# Mutating a minibinder against a Bacillaceae nitroreductase domain-containing protein

The target is a nitroreductase domain-containing protein from Bacillaceae.

Target sequence: MRERRTVLDYKPEKVEKGLLLELFNYASYAPNHHMKQPWKIKLYEDDARSPFGEKVVNSYIRLGLLKTKNEEKLNKARLAYDRFFTSVPHHALFYMEKEDDGGYLDDENFAAVCAFIQNFQLAAWEKGIGTMWTAKKTLLDEVFIRDIGLTPEKHKLIAVVQIGYPNKIPRMKERAPIEESIEWIKERDI

Starting minibinder sequence: DVDIYVPLVKIKMFLDDGDFDNVEDALDQISDSEPFKEAAKLVKKNLGKKDINPDELIEEVEEFL

Computed backbone of the complex, before any changes:
């Protein structure tokens, strides 16, 4: 667990479909409310990566996250982002369906999808597969949600997880002592 | 050939998030190739300052894209 690191640079080789299914199956034993199993996945690979990346870049432009001086610079940026998205063998978009009454149930389902993703990342690491969990403002962009075939009123995007074999493994980063985050409550208030 | 655009996009994406730790990790992964080496030095120099202006640094990275 402490040895897993976010992978930033991937080899071009795809992870075999059978192995990905095995890892997703392991991840599906994440805790979830009443066996809801709320996790849904769109997996972008091969030729689907460029259209997916284009939709992400269009969202960056709408949100003001990518600003360029002129159309020539914009075209260069689009090519650079396309190279980036096609340098990653798999992009897994995690989403869930919203509940009609929302609120508490949506929060529990969100937590379940996050637990699934973490289980997946740990299981992948054990097989020599790296991941990067990304969560950008594009996940809240209703135009982007519709561009990928979903409905903002019914669906919540959780994350895009990059998946592939590591080309380089980053240095481990130390955590703050866990004691700083724990308050021990032993006395009963009257 | 070393693709300078993929590392630059990674750096820009981390800068947009204020994730300066991952910017450093991305810079450490970048080859010492001459065109990118100068951009990496500039980014590292600005990361060492107490009053980092992320918008200015993002604009400088975008000029290399």
């Amino acid at each position: 667990m402490r040895e897993r690191r976010t992978v930033l640079d991937y080899k071009p080789e795809k992870v075999e479909k059978g192995l990905l299914l095995e890892l997703f199956n392991y991840a599906s034993y994440a805790p979830n409310h009443h066996m809801k199993q709320p996790w849904k996945i769109k997996l972008y690979e091969d030729d689907a990566r460029s259209p997916f990346g284009e939709k992400v870049v269009n969202s960056y432009i709408r949100l003001g996250l990518l600003k360029t001086k002129n159309e020539e610079k914009l075209n260069k940026a689009r090519l650079a982002y396309d190279r980036f998205f096609t340098s990653v063998p798999h992009h897994a978009l995690f989403y869930m369906e919203k509940e009609d009454d929302g609120g508490y149930l949506d929060d529990e389902n969100f937590a379940a999808v996050c637990a699934f993703i973490q289980n997946f990342q740990l299981a992948a690491w054990e097989k020599g597969i790296g991941t990067m969990w990304t969560a950008k403002k594009t996940l809240l962009d209703e135009v982007f949600i519709r561009d990928i075939g979903l409905t903002p009123e019914k669906h919540k995007l959780i994350a895009v997880v990059q998946i592939g074999y590591p080309n380089k493994i980053p240095r481990m980063k130390e955590r703050a002592p866990i004691e700083e985050s724990i308050e021990w409550i032993k006395e009963r208030d009257i | 050939d070393v693709d300078i655009y993929v590392p630059l996009v990674k750096i820009k994406m981390f800068l947009d998030d204020g994730d300066f730790d991952n910017v450093e990790d991305a810079l450490d992964q970048i080859s010492d190739s001459e065109p990118f080496k100068e951009a990496a030095k500039l980014v590292k120099k600005n990361l060492g300052k107490k009053d980092i202006n992320p918008d200015e640094l993002i604009e400088e990275v975008e000029e290399f894209l």

All structures and binding effects described here come from computation, not from measurement.

## Helices 1 and 2 beside target R83, F84 and L8

Round 1 makes D3E, in the loop before binder helix 1, and the mutation is predicted to be harmless. Aspartate only grazes target R83, whereas the longer glutamate forms a salt bridge with it. Binder V2 also comes to rest on R83, but binder M13 loses contact with target K136. These changes may offset one another, and the starting sequence remains the working design.

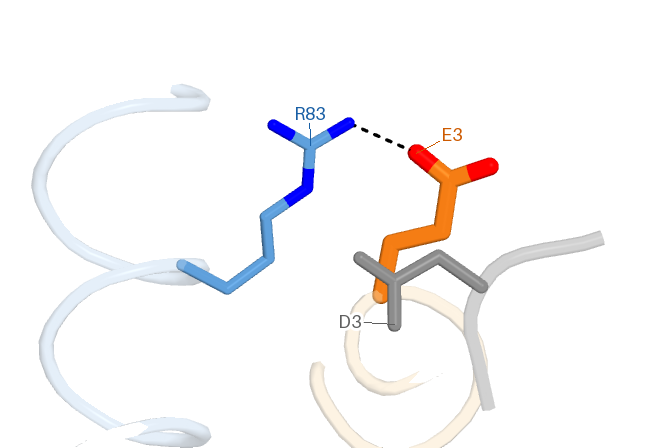
D3E beside target R83, with the old side chain in gray, the new one in orange and the target residue in blue. Here and below, any dashes link polar atoms that lie close in one sampled model; the text counts only contacts that most of the models share.

In round 2, N22S in helix 2 leaves the prediction essentially unchanged. Asparagine and serine are both small and polar, and each makes only glancing contact with target L8. Binder D25 gains packing against target K173 without evident benefit, so N22 stays.

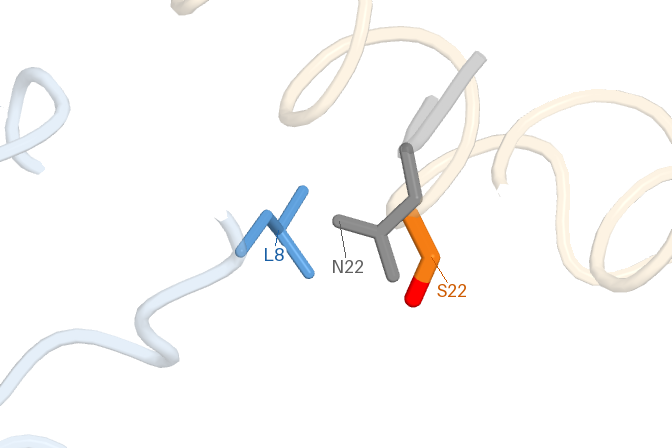
N22S in helix 2, shown with target L8.

Round 3 introduces M13G in helix 1 and ties with the working design in silico. Methionine lies against target Y81, F84 and K136, while glycine keeps only the backbone hydrogen bond to K136. Losing so much nonpolar surface would ordinarily be costly. A new salt bridge between binder E59 and target K69 may compensate, although the contacts do not settle this. M13 is retained.

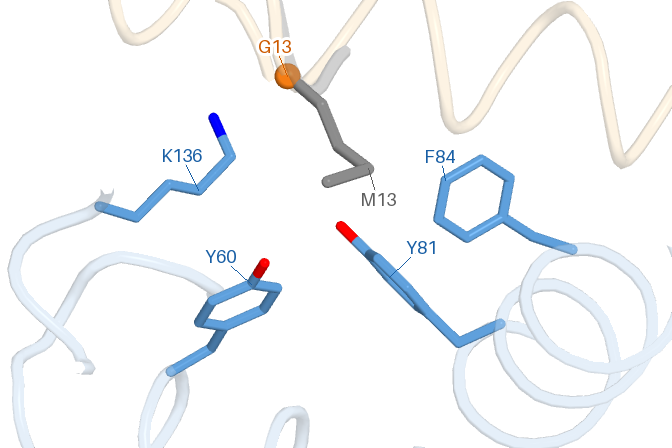
M13G with target Y60, Y81, F84 and K136.

V6R, the helix 1 mutation of round 4, is predicted to be harmful. Valine nestles among target R83, F84 and S87, but with arginine the binder can no longer be placed reliably. A long, positive side chain plausibly fits poorly in a compact site bordered by the target's own arginine. The working design keeps V6.

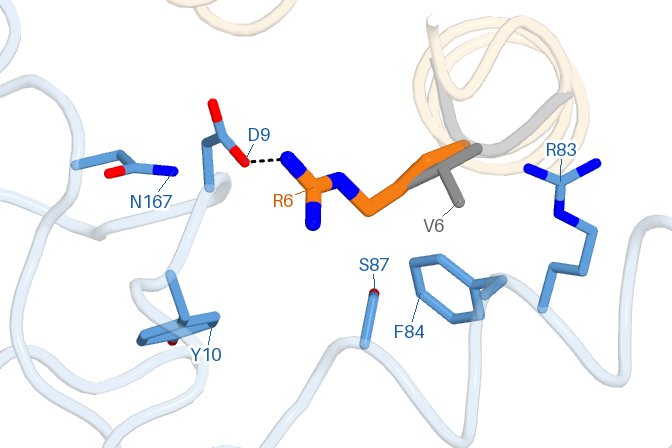
V6R and its target surroundings, including R83, F84 and S87.

Round 5 makes K10R, one turn further along helix 1, and outperforms the working design in silico. Lysine packs against target L8 and F84 and donates a hydrogen bond to the L8 backbone. Arginine preserves these interactions and adds a hydrogen bond to target Q162. Its broad guanidinium group can donate in several directions at once, which probably explains the gain at unchanged charge. K10R is carried forward.

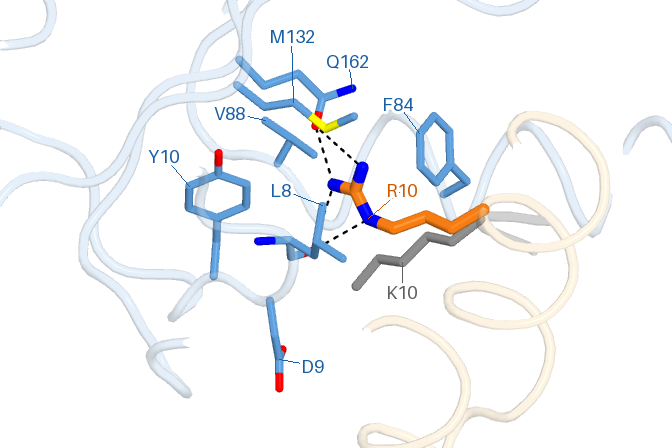
K10R among target residues including L8, F84 and Q162.

In round 6, Q29I in helix 2 is neutral by the score. Glutamine touches target L8 and D9, and the shorter, branched isoleucine retains only D9. Elsewhere, binder D55 settles against target K67. A nonpolar side chain seems to offer no advantage here, and Q29 stays.

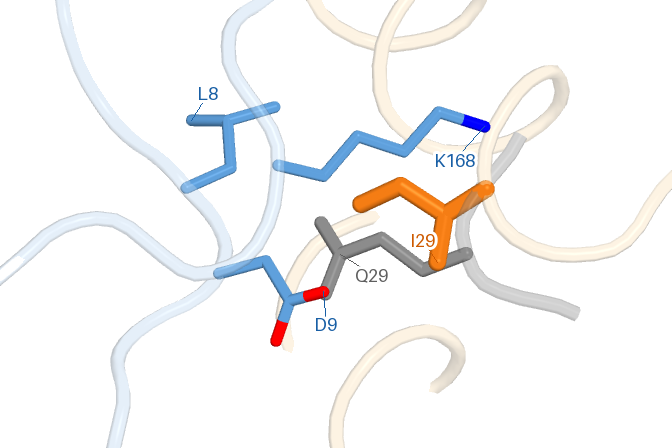
Q29I with target L8, D9 and K168.

## Helix 1 along target A80 to S87

Round 7 places V9W in helix 1, and the variant underperforms in silico. Valine sits against target A80, Y81 and F84, whereas the tryptophan variant yields no dependable model of the complex. Although this patch is hydrophobic, it probably lacks room for an indole ring between the two helices. The mutation is dropped.

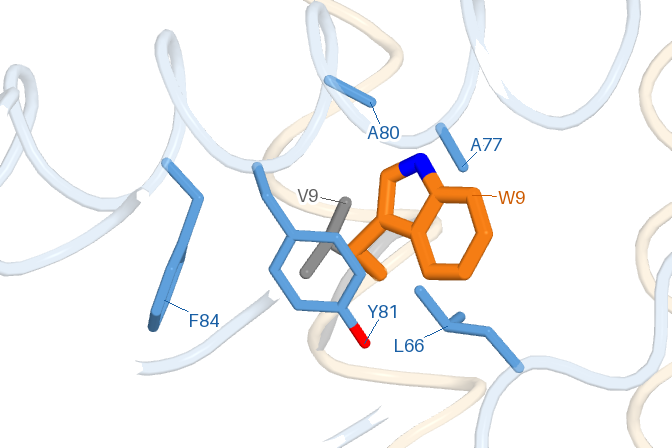
V9W facing target L66, A77, A80, Y81 and F84.

Y5M, near the start of helix 1, is predicted to be harmless in round 8. Tyrosine rests on target A80 and R83, while methionine keeps only the A80 contact. The aromatic ring therefore appears dispensable, but methionine brings no gain and is not adopted.

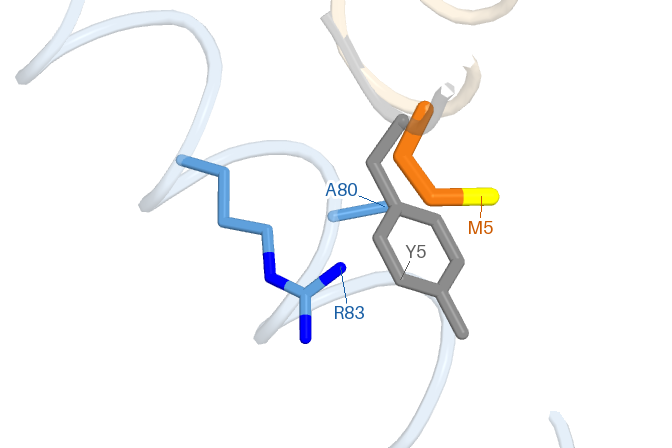
Y5M beside target A80 and R83.

Round 9 combines V6L and F14Y in helix 1 with E24S in helix 2, and the result is inferior by the score. Beforehand, binder V6 touches target F84 and S87, binder F14 lies against target L8 and M132, and binder E24 has no consistent partner. Afterwards, the binder's placement is uncertain. Leucine could crowd its site, or the tyrosine hydroxyl could sit badly among nonpolar neighbours, but the effects cannot be separated. All three mutations are discarded.

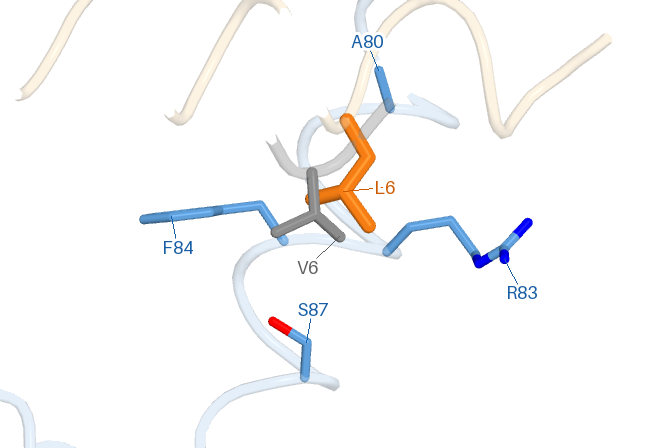
V6L with target A80, R83, F84 and S87.

## The flanking helices and the polar contacts of helix 1

Round 10 makes E59N in helix 4, with no appreciable predicted effect. Neither glutamate nor asparagine engages the target persistently in this comparison, which is consistent with the charge mattering little. Binder D25 picks up a contact with target P170, and the working design is unchanged.

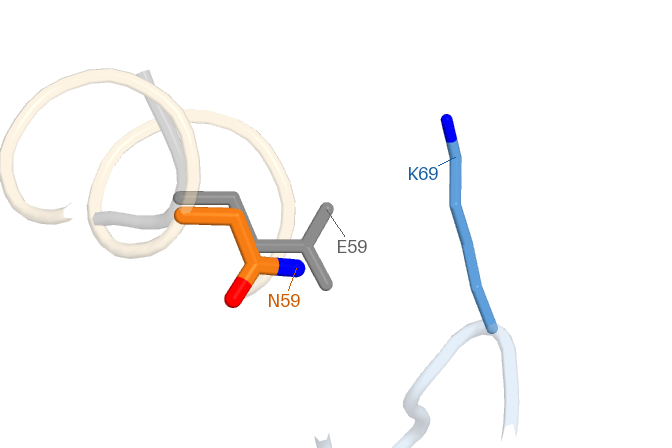
E59N in helix 4, shown with target K69.

In round 11, A26V in helix 2 is predicted to be helpful. Both alanine and valine merely brush target L8, so the contacts do not explain the improvement. The larger side chain might improve packing within the binder, but that is conjecture. A26V joins K10R in the working design.

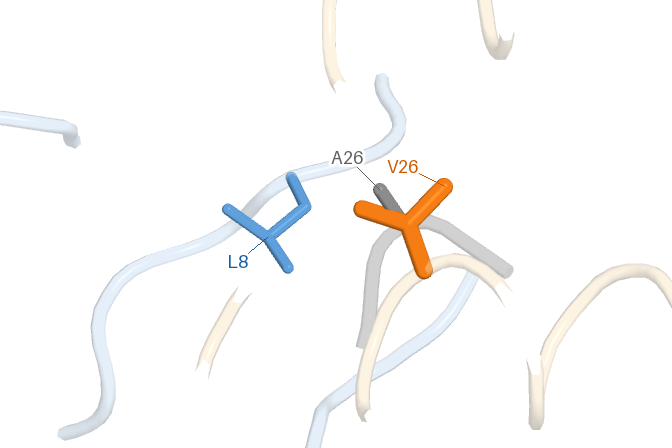
A26V in helix 2, shown with target L8.

Round 12 brings together R10Q and D17N in helix 1 and E59K in helix 4, and it underperforms by a wide margin in silico. Binder Q10 still bonds to the backbone of target L8 and touches target F84, but it gives up the L8 packing and the hydrogen bond to target Q162. Binder N17 loses the aspartate's salt bridge to target K136 and scarcely reaches that residue.

Binder E59, which in the current working design pairs with target K73, becomes a lysine with no lasting contact. Binder D55 also loses its hydrogen bond to the target K67 backbone, while binder Q29 gains packing on target L8. The combined loss of polar interactions is a likely cause, though no single mutation can be blamed. None is kept.

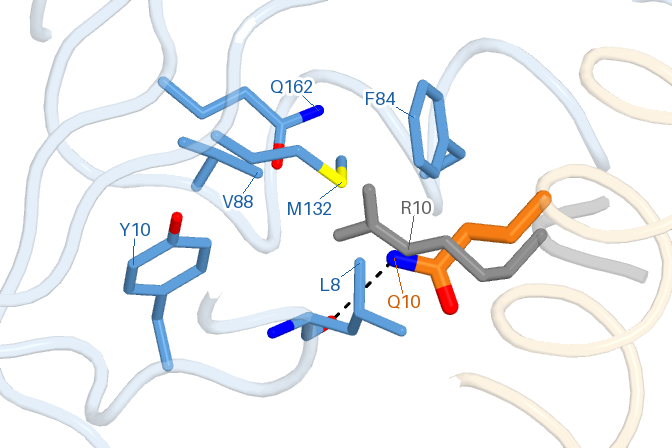
R10Q among target residues including L8, F84 and Q162.

## The ends of helix 1, near target R83 and L65

Round 13 makes Y5D in helix 1 and matches the working design by the score. Aspartate maintains the packing against target A80 and R83 and adds a salt bridge to R83. As with D3E, pairing an acid with this arginine brings no net predicted gain, perhaps because water competes for both charges. The mutation is not adopted in this round.

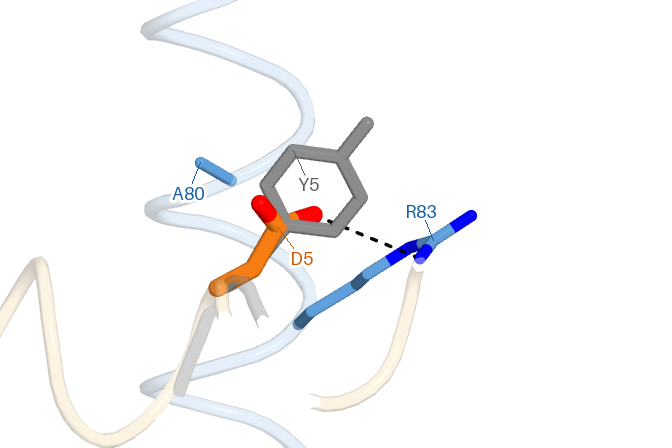
Y5D beside target A80 and R83.

Round 14 combines Y5D, K12L and D16I, all in helix 1, and is far superior by the score. Binder D5 touches target A80 and pairs with target R83. Binder L12 gives up the lysine's hydrogen bond to the target L65 backbone and only skims target Y81. At position 16, aspartate hardly reaches target L65, whereas isoleucine packs against target Y60, L65 and K137.

The interface also shifts elsewhere. Binder M13 gains target F85, and binder D55 and I58 engage target K67 through a salt bridge and packing, respectively. Target K136 loses its contacts with binder M13 and its salt bridge with binder D17, so that bridge appears not to be essential.

Because Y5D alone is neutral, the gain probably depends on K12L, D16I or their combination with the rest. Replacing a charge with a nonpolar side chain opposite target Y60 and L65 is an appealing explanation, but D16I is never tested alone. All three mutations are carried forward.

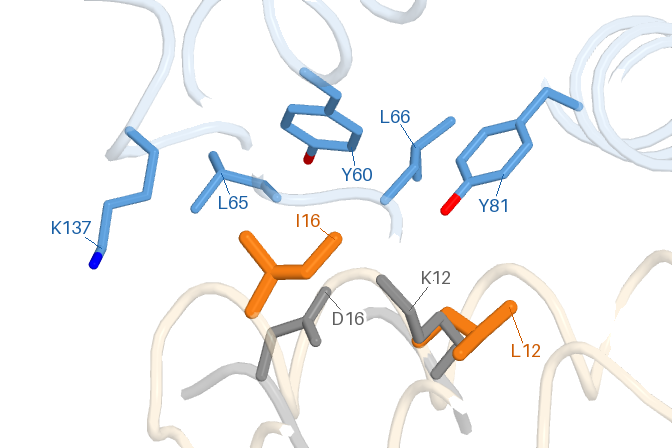
D16I and K12L with target Y60, L65, L66, Y81 and K137.

## Helix 4 opposite target L66 to K73

E62M in helix 4, the mutation of round 15, is predicted to be harmful. Glutamate packs against target L66 and K67 and hydrogen-bonds to the backbone of K67 and T68. Methionine touches L66 and T68 but replaces neither bond. Binder M13, I16 and D21 also lose contacts with target F85, K137 and K173, respectively. The target loop seems to favor a carboxylate that can accept hydrogen bonds from its backbone, and E62 stays.

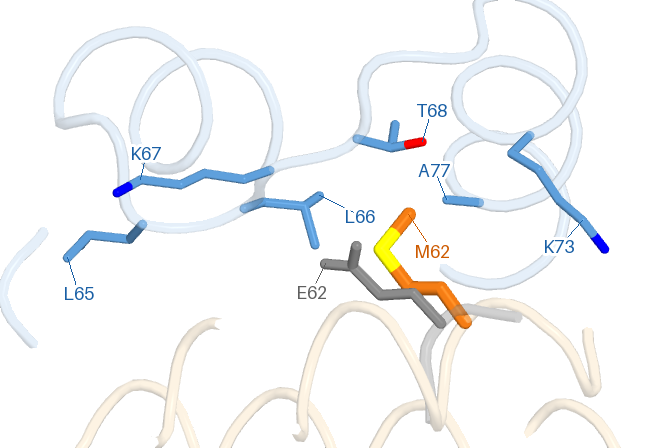
E62M beside target L65, L66, K67, T68, K73 and A77.

Round 16 joins E62M to the loop mutations V2I and I30V, and the variant is far inferior by the score. Binder M62 again lacks the bonds to the target backbone. Positions 2 and 30 previously had no stable partners; now binder I2 meets target L79 and binder V30 grazes target K168.

Binder I4 moves onto target A80 and R83 as binder D5 loses both, while binder V6 leaves target S87 and binder L12 gains target Y81. This suggests that the start of helix 1 is reseated. The loop mutations appear to deepen the penalty of E62M, although their separate roles are unknown. The set is rejected.

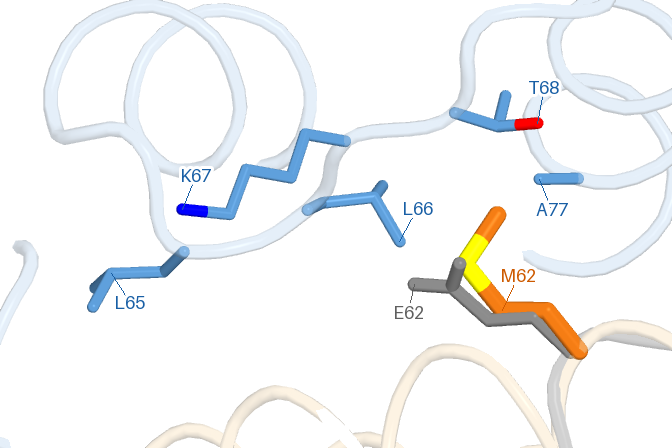
E62M with target L65, L66, K67, T68 and A77.

In round 17, E63D in helix 4 is predicted to be harmless. Glutamate both packs against target K73 and forms a salt bridge with it, while the shorter aspartate keeps just the bridge. The extra methylene seems to contribute little, and E63 remains.

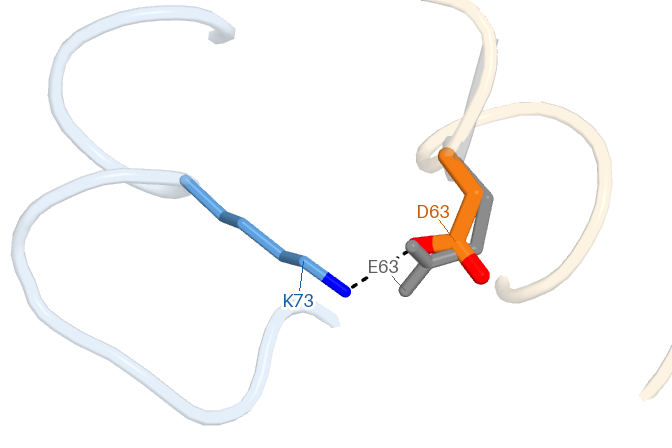
E63D opposite target K73.

## Helix 1 at the target's aromatic patch

Round 18 introduces M13E in helix 1, which underperforms in silico. Methionine now lies among target Y60, Y81, F84 and F85. Glutamate keeps Y60 and F84, hydrogen-bonds to Y60, and packs and pairs with target K136, but it abandons Y81 and F85. Binder D17 regains its bridge to K136, while binder I16 loses target K137.

Since glycine was tolerated here, albeit in an earlier design, lost packing alone may not explain the result. The likelier cost is placing a charge among aromatic rings, which the new polar bonds apparently do not repay. M13 is kept.

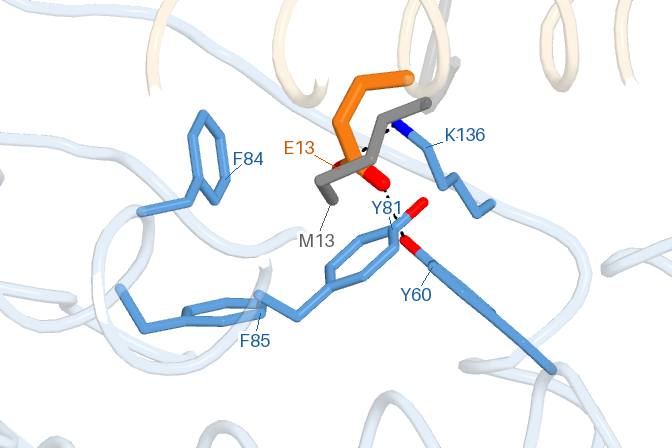
M13E with target Y60, Y81, F84, F85 and K136.

## The interface as a whole

The best design is that of round 14, which carries Y5D, K10R, K12L, D16I and A26V. It far outperforms the starting sequence in silico, and its interface is modelled with confidence.

Final minibinder sequence: DVDIDVPLVRILMFLIDGDFDNVEDVLDQISDSEPFKEAAKLVKKNLGKKDINPDELIEEVEEFL

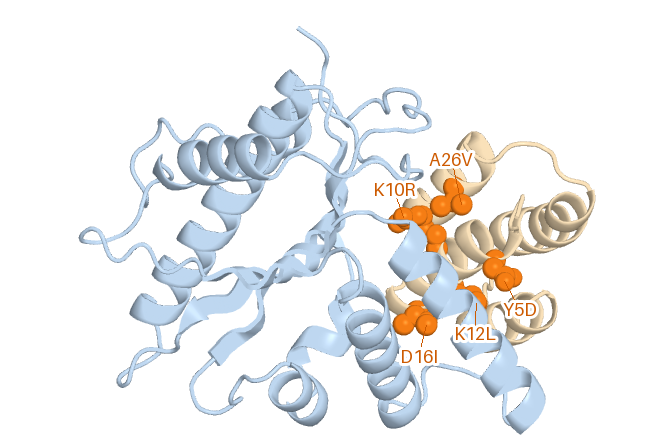
The final complex, with the target in pale blue, the binder in pale orange and the side chains that differ from the start as orange spheres.

The predictions favor a largely nonpolar face on helix 1. Compact valines at binder positions 6 and 9 suit the target helix around F84, and binder F14 covers target L8 and M132. Binder M13 and I16 extend this face toward target Y60, with I16 and L12 supported only as part of a combination. At position 10, arginine is preferred to lysine, probably because it reaches both target Q162 and the target L8 backbone. Valine is favored over alanine at position 26 for reasons the contacts leave open.

On helix 4, the models favor glutamate at position 62, bonded to the backbone of target K67 and T68, while either acid serves at position 63 opposite target K73. Single mutations at binder positions 3, 5, 22, 29 and 59 change little, even when they add a salt bridge to target R83. The predictions argue against arginine at position 6, tryptophan at 9, an acid at 13 and methionine at 62, and against removing the polar interactions of positions 10, 17 and 59 together.